# Mutating a minibinder against a Paenibacillus transglutaminase-like enzyme

The target is a transglutaminase-like enzyme from Paenibacillus.

Target sequence: MNYYQQLITGESKEYVVPVFRWIDKMKILAITLTALQAYKKKGARHLLHRLQGISPIRKIRFDNATQSLLFARNICVFAQMIINYKNPQAICLERASVICTALRSMGLPAQVIIGRKASANSASDYDFHAWVELDGSPVNDFFSNKTHFMEIERLPS

Starting binder: SISLKAVAYGDILYIRVEFPDGTIKFLEVPIDFSLESEDVQVNDDYSVHIRYEGDYIRVRLIRN

The predicted pose of the binder on its target:
Amino acid sequence: MNYYQQLITGESKEYVVPVFRWIDKMKILAITLTALQAYKKKGARHLLHRLQGISPIRKIRFDNATQSLLFARNICVFAQMIINYKNPQAICLERASVICTALRSMGLPAQVIIGRKASANSASDYDFHAWVELDGSPVNDFFSNKTHFMEIERLPS
Amino acid sequence: SISLKAVAYGDILYIRVEFPDGTIKFLEVPIDFSLESEDVQVNDDYSVHIRYEGDYIRVRLIRN
């Protein structure tokens, strides 16, 4: 960006679009496959415990929160395709753990949310759900209504 | 002021330009990293200048 040209014109509105590059897709493929294997061998707790320590493979510049959320959703679609190919029976906790691993590997500060179903008719309803958020916005599981689930844990905190 | 937004998805750059009078123009531009830059006309008065910088695409509104 030419700082002096912006000073002279005073009118340039610039929008910077981060690219989900082919090399990024190759790296995320490898990371997603590794996370699926780690889940199978060591379970969800192992993946969730390591989320905070993930070193990102790329530092991405976003102009606003909408841009970052859309970028996260693109990665999520790609990771879900890989998950569905390798383990189409994956439960929501596995999917959330693996997707969050992929997002944090791309430098997005995503979190896994674990919720308990809020039931008006039964105190013994123990249905649990897990999903991924970026800055409080759902990245996956767009049909989940947060009013149907009471958040009990957010990882990393 | 003029609002400019863009997203890259599936090898297409989607651009939305909103003018102060409420007019909205949508552009769908194939992403071509073999180019250093390109200009795409929005209307008689404005074009978007698209610069390909590897990790990023820069979109800037320019006056014709």

Every structure and effect on binding below is a computed best guess, and none has been measured.

## Step 1: V59L

When you put V59L into the binder, predicted affinity for the target holds. Valine and leucine both make a backbone hydrogen bond with target Y15, which needs no particular side chain. Contacts appear elsewhere, including a salt bridge from binder R51 to target E14, but bring no clear benefit. The starting design remains the running best.

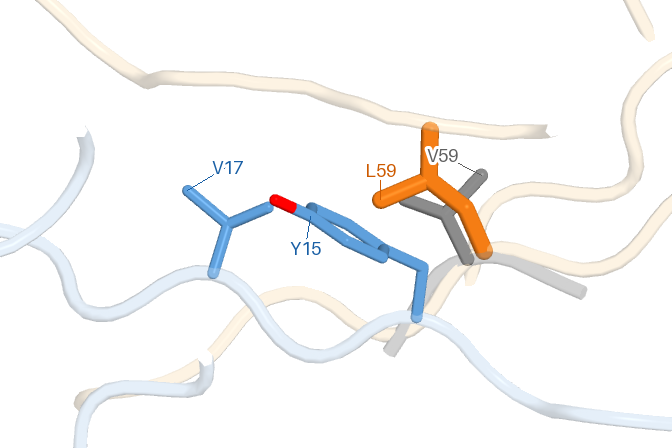
V59L beside target Y15 and V17, with the old side chain gray, the new one orange and target residues blue. Each close-up shows one of several predicted models, with close polar atoms joined by dashes; a bond that most other predictions lack is treated as absent in the text.

## Step 2: R58N

Carrying R58N, the binder is predicted to bind more weakly than the running best. The arginine lies against target E14 and V16 and forms a salt bridge with E14, though it also sits near the positive target R61. Asparagine hydrogen-bonds to E14 but loses the charge pairing and the reach to V16. Those losses probably outweigh any relief from repulsion, and the arginine stays.

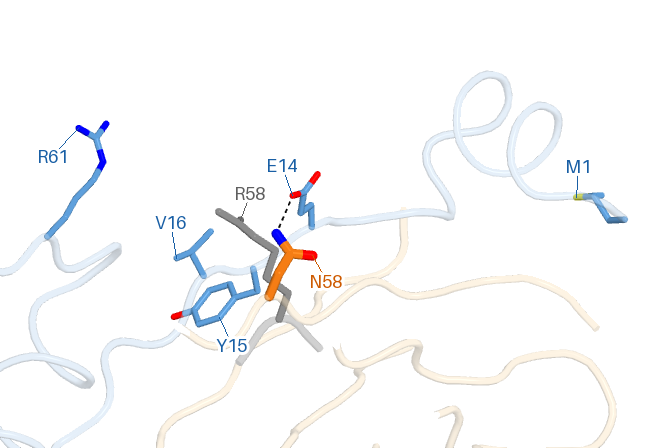
R58N with target M1, E14, Y15, V16 and R61.

## Step 3: G10N/V59Y

With G10N/V59Y, affinity for the target is expected to increase. Binder Y59 keeps the backbone bond to target Y15 and adds packing across Y15, V16 and V17. Binder N10 only grazes target N74, where glycine had no steady contact. Elsewhere, binder A6 and V7 engage target Q67, and binder R51 replaces R58 as the salt-bridge partner of target E14.

The broad ring covering the target strand is the likelier contributor, but the pair doesn't isolate it. Both mutations carry forward.

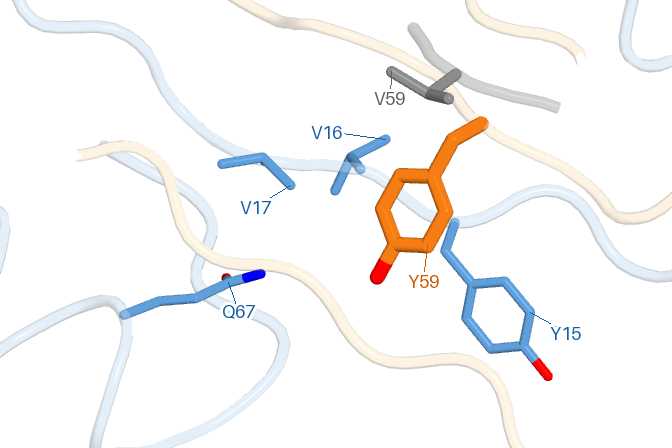
V59Y with target Y15, V16, V17 and Q67.

## Step 4: R51Q

The R51Q variant looks, in the prediction, like a worse binder than the running best. R51, on the binder's fifth strand, forms a salt bridge with target E14, whereas neutral glutamine hardly reaches that residue. This suggests that a long, positive side chain is useful here, and R51 is kept.

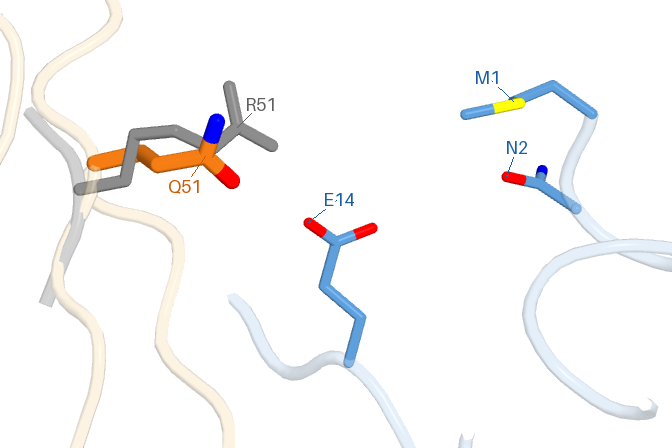
R51Q near target M1, N2 and E14.

## Step 5: L4T/Y56R

When you put L4T/Y56R into the binder, predicted affinity falls sharply. Binder Y56 rests against target V16, P18 and R61 and hydrogen-bonds to the R61 backbone. Arginine keeps only the V16 contact and brings positive charge toward an already basic loop. Meanwhile, threonine at binder position 4 retains little of leucine's packing on target Y15, and the whole binder shifts. Either loss could be responsible, and neither mutation is kept.

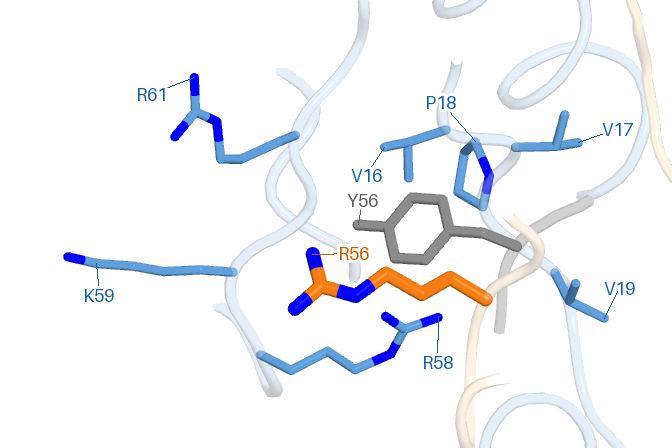
Y56R with target V16 through V19, R58, K59 and R61.

## Step 6: K5N

Carrying K5N, the binder forms a modelled interaction that roughly matches that of the running best. K5, on the binder's first strand, has no steady partner, and asparagine merely brushes target N64. Binder Y56 loses its contact with target V16 at no evident cost. Position 5 seems to contribute little, and the lysine stays.

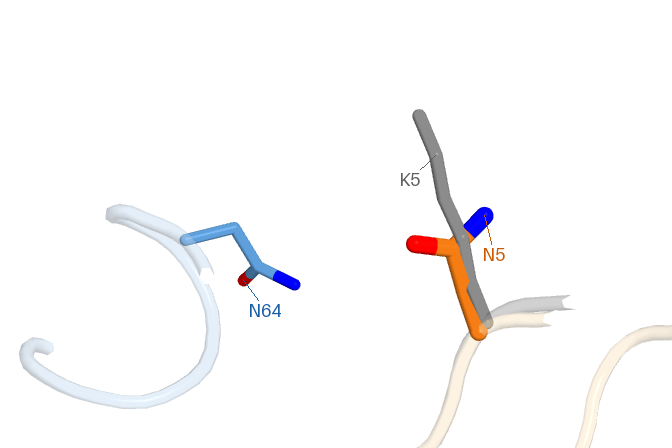
K5N next to target N64.

## Step 7: R51F

With R51F, predicted affinity decreases. The salt bridge to target E14 disappears, and phenylalanine finds no lasting contact to replace it. Both a polar and an aromatic substitute fall short, which points to arginine's charge as the useful feature. The running best is unchanged.

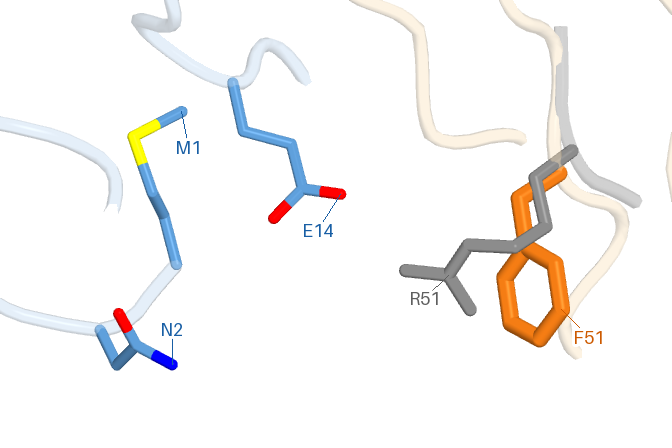
R51F near target M1, N2 and E14.

## Step 8: A6E/R60Y

The A6E/R60Y variant is predicted to be a far worse binder than the running best. Beforehand, binder A6 makes a backbone hydrogen bond to target Q67, and binder R60 lies against target E14. The variant cannot be placed reliably, so its contacts are unknown. Glutamate may crowd the first strand's contact area, or tyrosine may suit acidic E14 less well than arginine does. Both are dropped.

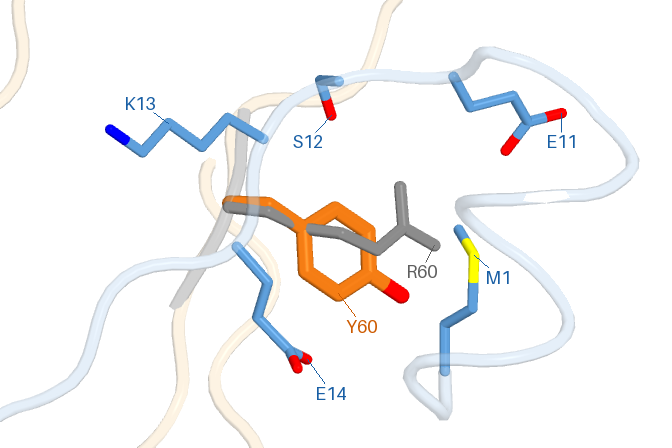
R60Y, overlaid on the earlier design's pose, with target M1 and E11 through E14.

## Step 9: I57V

When you put I57V into the binder, predicted affinity rises. This sixth-strand position keeps its backbone bond with target V17, while the shorter side chain gives up packing on target V19 in this model. Binder Y9 gains contact with target R73, and binder D55 loses a backbone hydrogen bond to target R58. Trimming a carbon may let the binder settle differently, though the contacts don't clearly explain the gain. I57V joins the running best.

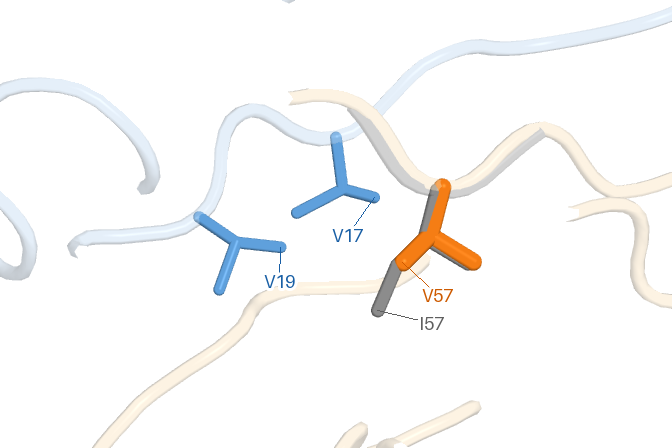
I57V with target V17 and V19.

## Step 10: L35K

Carrying L35K, the binder is expected to hold the target about as well as the running best does. Neither residue at this loop position makes steady contact with the target, which probably explains why trading a greasy side chain for a charged one matters so little. Binder Y9 slips off target R73 without apparent penalty. L35K is not adopted.

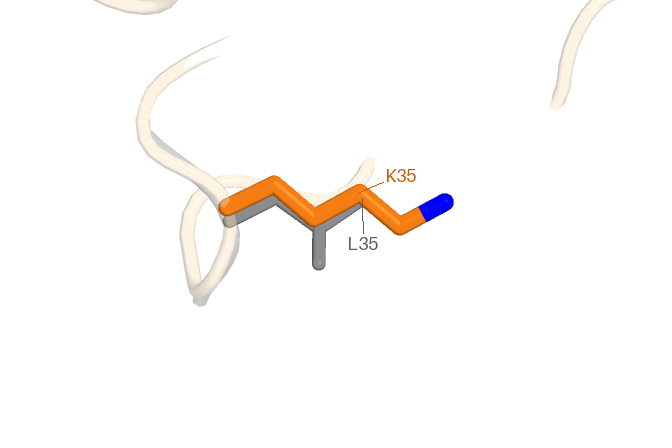
L35K, with no target residue close enough to draw.

## Step 11: Y59Q/R60Q

With Y59Q/R60Q, affinity is expected to drop steeply. Binder Q59 preserves the backbone bond to target Y15 but loses the ring's packing along Y15, V16 and V17. At binder position 60, contact with target E14 gives way to a hydrogen bond to the target S12 backbone. Polar contacts seem a poor exchange for packing here, although the blame can't be divided between the mutations. Neither is kept.

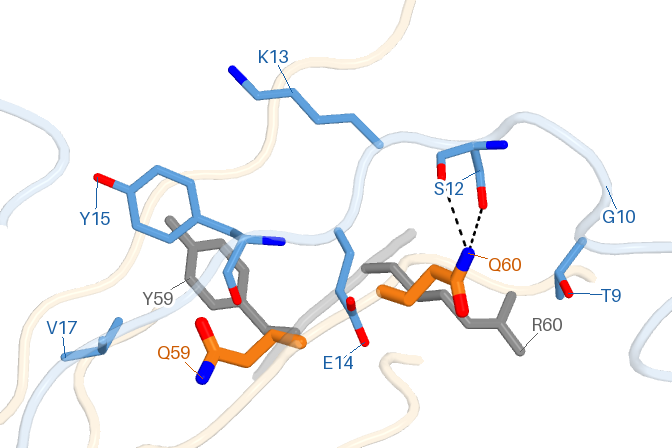
Y59Q/R60Q with target residues including S12 through Y15 and V17.

## Step 12: Y59F

The Y59F variant looks, as modelled, like a worse binder than the running best. Phenylalanine keeps the backbone bond and the packing on target Y15 and V17, but loses V16, and binder Y9 leaves target R73. New polar contacts elsewhere don't compensate. Tyrosine's hydroxyl has no identified hydrogen-bond partner, so its advantage may lie in how the ring sits. Y59 stays.

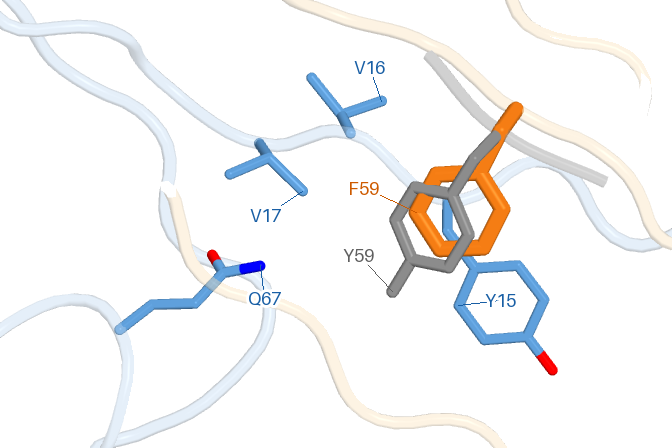
Y59F with target Y15, V16, V17 and Q67.

## Step 13: L4M

When you put L4M into the binder, computed affinity falls. Methionine still lies against target Y15, as leucine does, but binder Y59 loses target V16 and binder Y9 loses target R73. Branched, less flexible leucine may support the surrounding packing better, and it is retained.

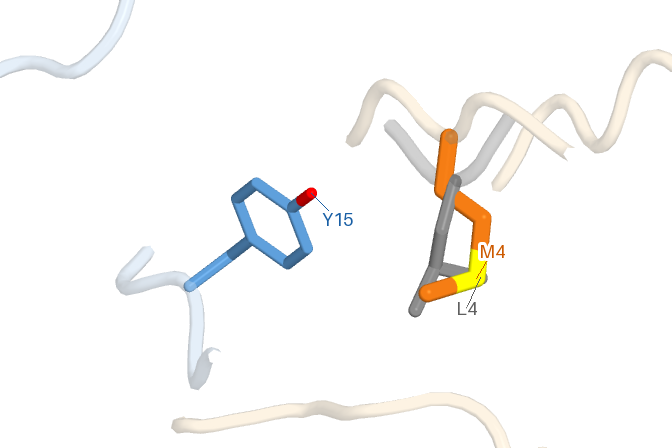
L4M against target Y15.

## Step 14: D11V/R58Q

Carrying D11V/R58Q, the binder forms a predicted interaction far weaker than that of the running best. Binder D11 only skims target F20 and K25, while binder R58 rests on target E14 and V16. No dependable bound arrangement emerges for the variant. Losing the arginine plausibly hurts, as with R58N, but valine might also disturb the binder loop at position 11. The pair is discarded.

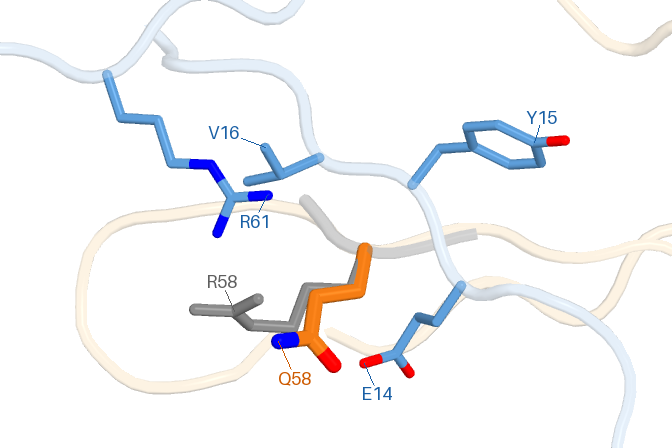
R58Q, overlaid on the earlier design's pose, with target E14, Y15, V16 and R61.

## Step 15: A6L/L13I

With A6L/L13I, predicted affinity decreases greatly. In the running best, binder A6 makes its backbone bond to target Q67, and L13 on the binder's second strand touches target V17. The variant's placement is too uncertain to interpret. Leucine may be too bulky at position 6, or isoleucine's different branching may spoil the fit against V17. Neither carries forward.

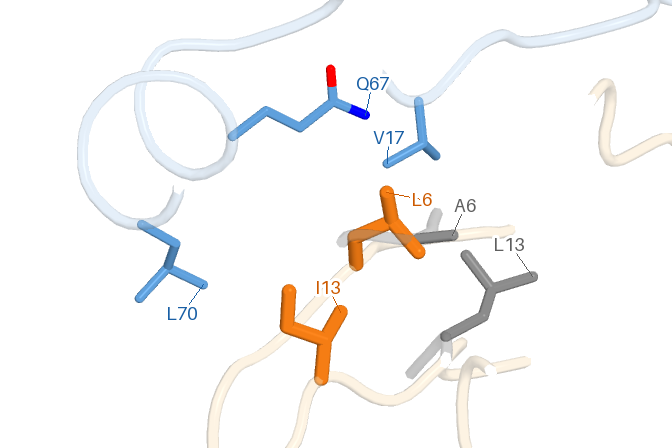
A6L/L13I, overlaid on the earlier design's pose, with target V17, Q67 and L70.

## Step 16: V7A

The V7A variant looks like a better binder than the running best in the prediction. Binder V7 presses on the target helix at T66, Q67 and L70. Alanine keeps T66 and Q67 and releases L70, while binder N10 gains hydrogen bonds to target N74. The smaller side chain probably lets the first strand and the following loop sit more snugly along the helix. V7A is carried forward.

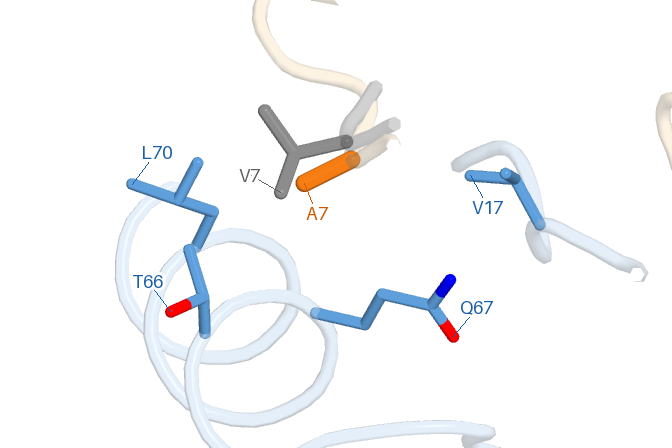
V7A with target V17, T66, Q67 and L70.

## Step 17: A7K

When you put A7K into the binder, predicted affinity plunges. Alanine fits against target T66 and Q67, whereas the lysine variant has no convincing docked position. A long, charged side chain likely has no room where even valine seems too large. A7 stays.

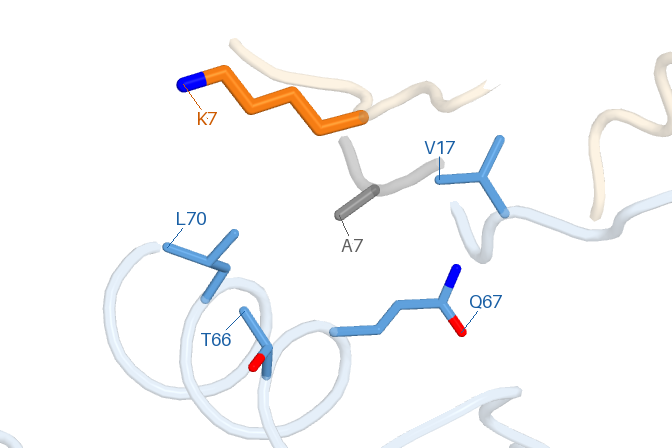
A7K with target V17, T66, Q67 and L70.

## Step 18: V57M/Y59W

Carrying V57M/Y59W, the binder is predicted to bind much more weakly than the running best. There, binder V57 pairs with the target V17 backbone and now also touches V19, while binder Y59 covers target Y15 through V17. Enlarging both leaves no trustworthy model of the complex. Overcrowding along the paired strands is a reasonable guess, but it can't be pinned on either mutation, and both are dropped.

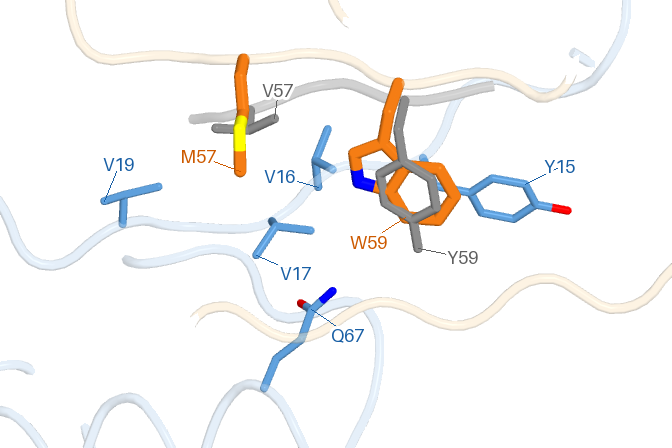
V57M/Y59W, overlaid on the earlier design's pose, with target Y15, V16, V17, V19 and Q67.

## Step 19: A7T/Y59T

With A7T/Y59T, affinity is expected to decrease sharply. Binder T7 loses alanine's packing on target T66 and Q67 and only grazes V17 and L70. Binder T59 keeps the backbone pairing and adds a hydrogen bond to the target Y15 backbone, but the ring's packing is gone. Binder L4 also comes off target Y15. Losses on both the helix and the strand probably contribute, and the pair is rejected.

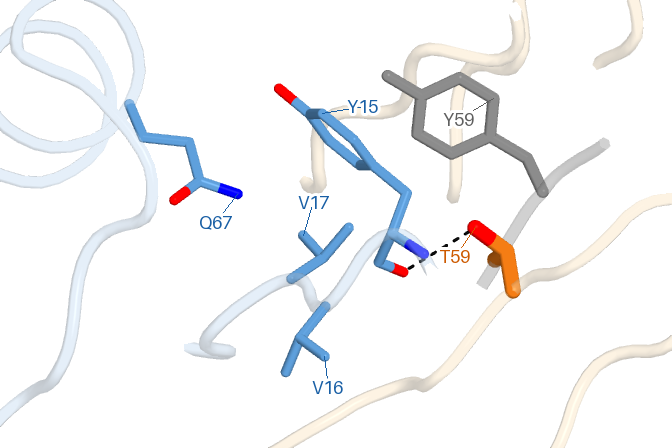
Y59T with target Y15, V16, V17 and Q67.

## The final design and what the target wants

The overall best carries V7A/G10N/I57V/V59Y. It is predicted to bind far better than the starting design, with a confidently modelled interface.

Final binder: SISLKAAAYNDILYIRVEFPDGTIKFLEVPIDFSLESEDVQVNDDYSVHIRYEGDYVRYRLIRN

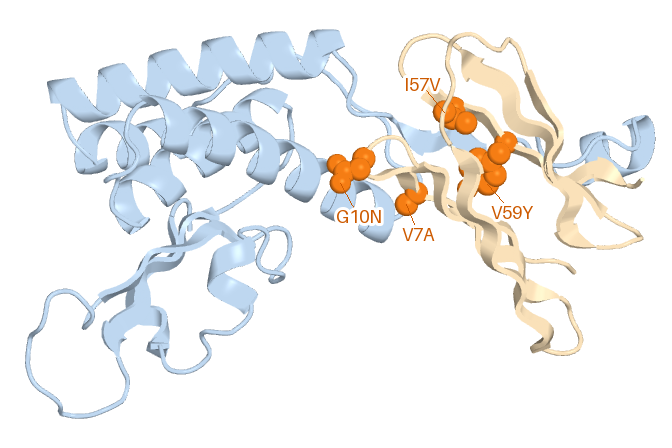
The final complex, with the target pale blue, the binder pale orange and side chains that differ from the start as orange spheres.

The predictions favor a binder that pairs backbone to backbone with the target strand, through binder D55, V57 and Y59 opposite target V19, V17 and Y15. Along that edge, they prefer tyrosine at 59, even over phenylalanine, and valine over isoleucine at 57. Arginines at binder 51 and 58 suit the area around target E14, and leucine at 4 suits target Y15. Binder Y56, against target P18 and R61, also looks worth keeping, though it is never changed alone.

Against the target helix, the predictions favor a small alanine at binder position 7, with binder Y9 packing on target L70, R73 and N74 and binder N10 hydrogen-bonding to N74.

They disfavor neutral replacements for binder R51 or R58 and a long, charged residue at 7. Enlarging A6, enlarging 57 and 59 together, or swapping Y59 for a smaller polar residue also looks risky, though that evidence comes only from paired mutations.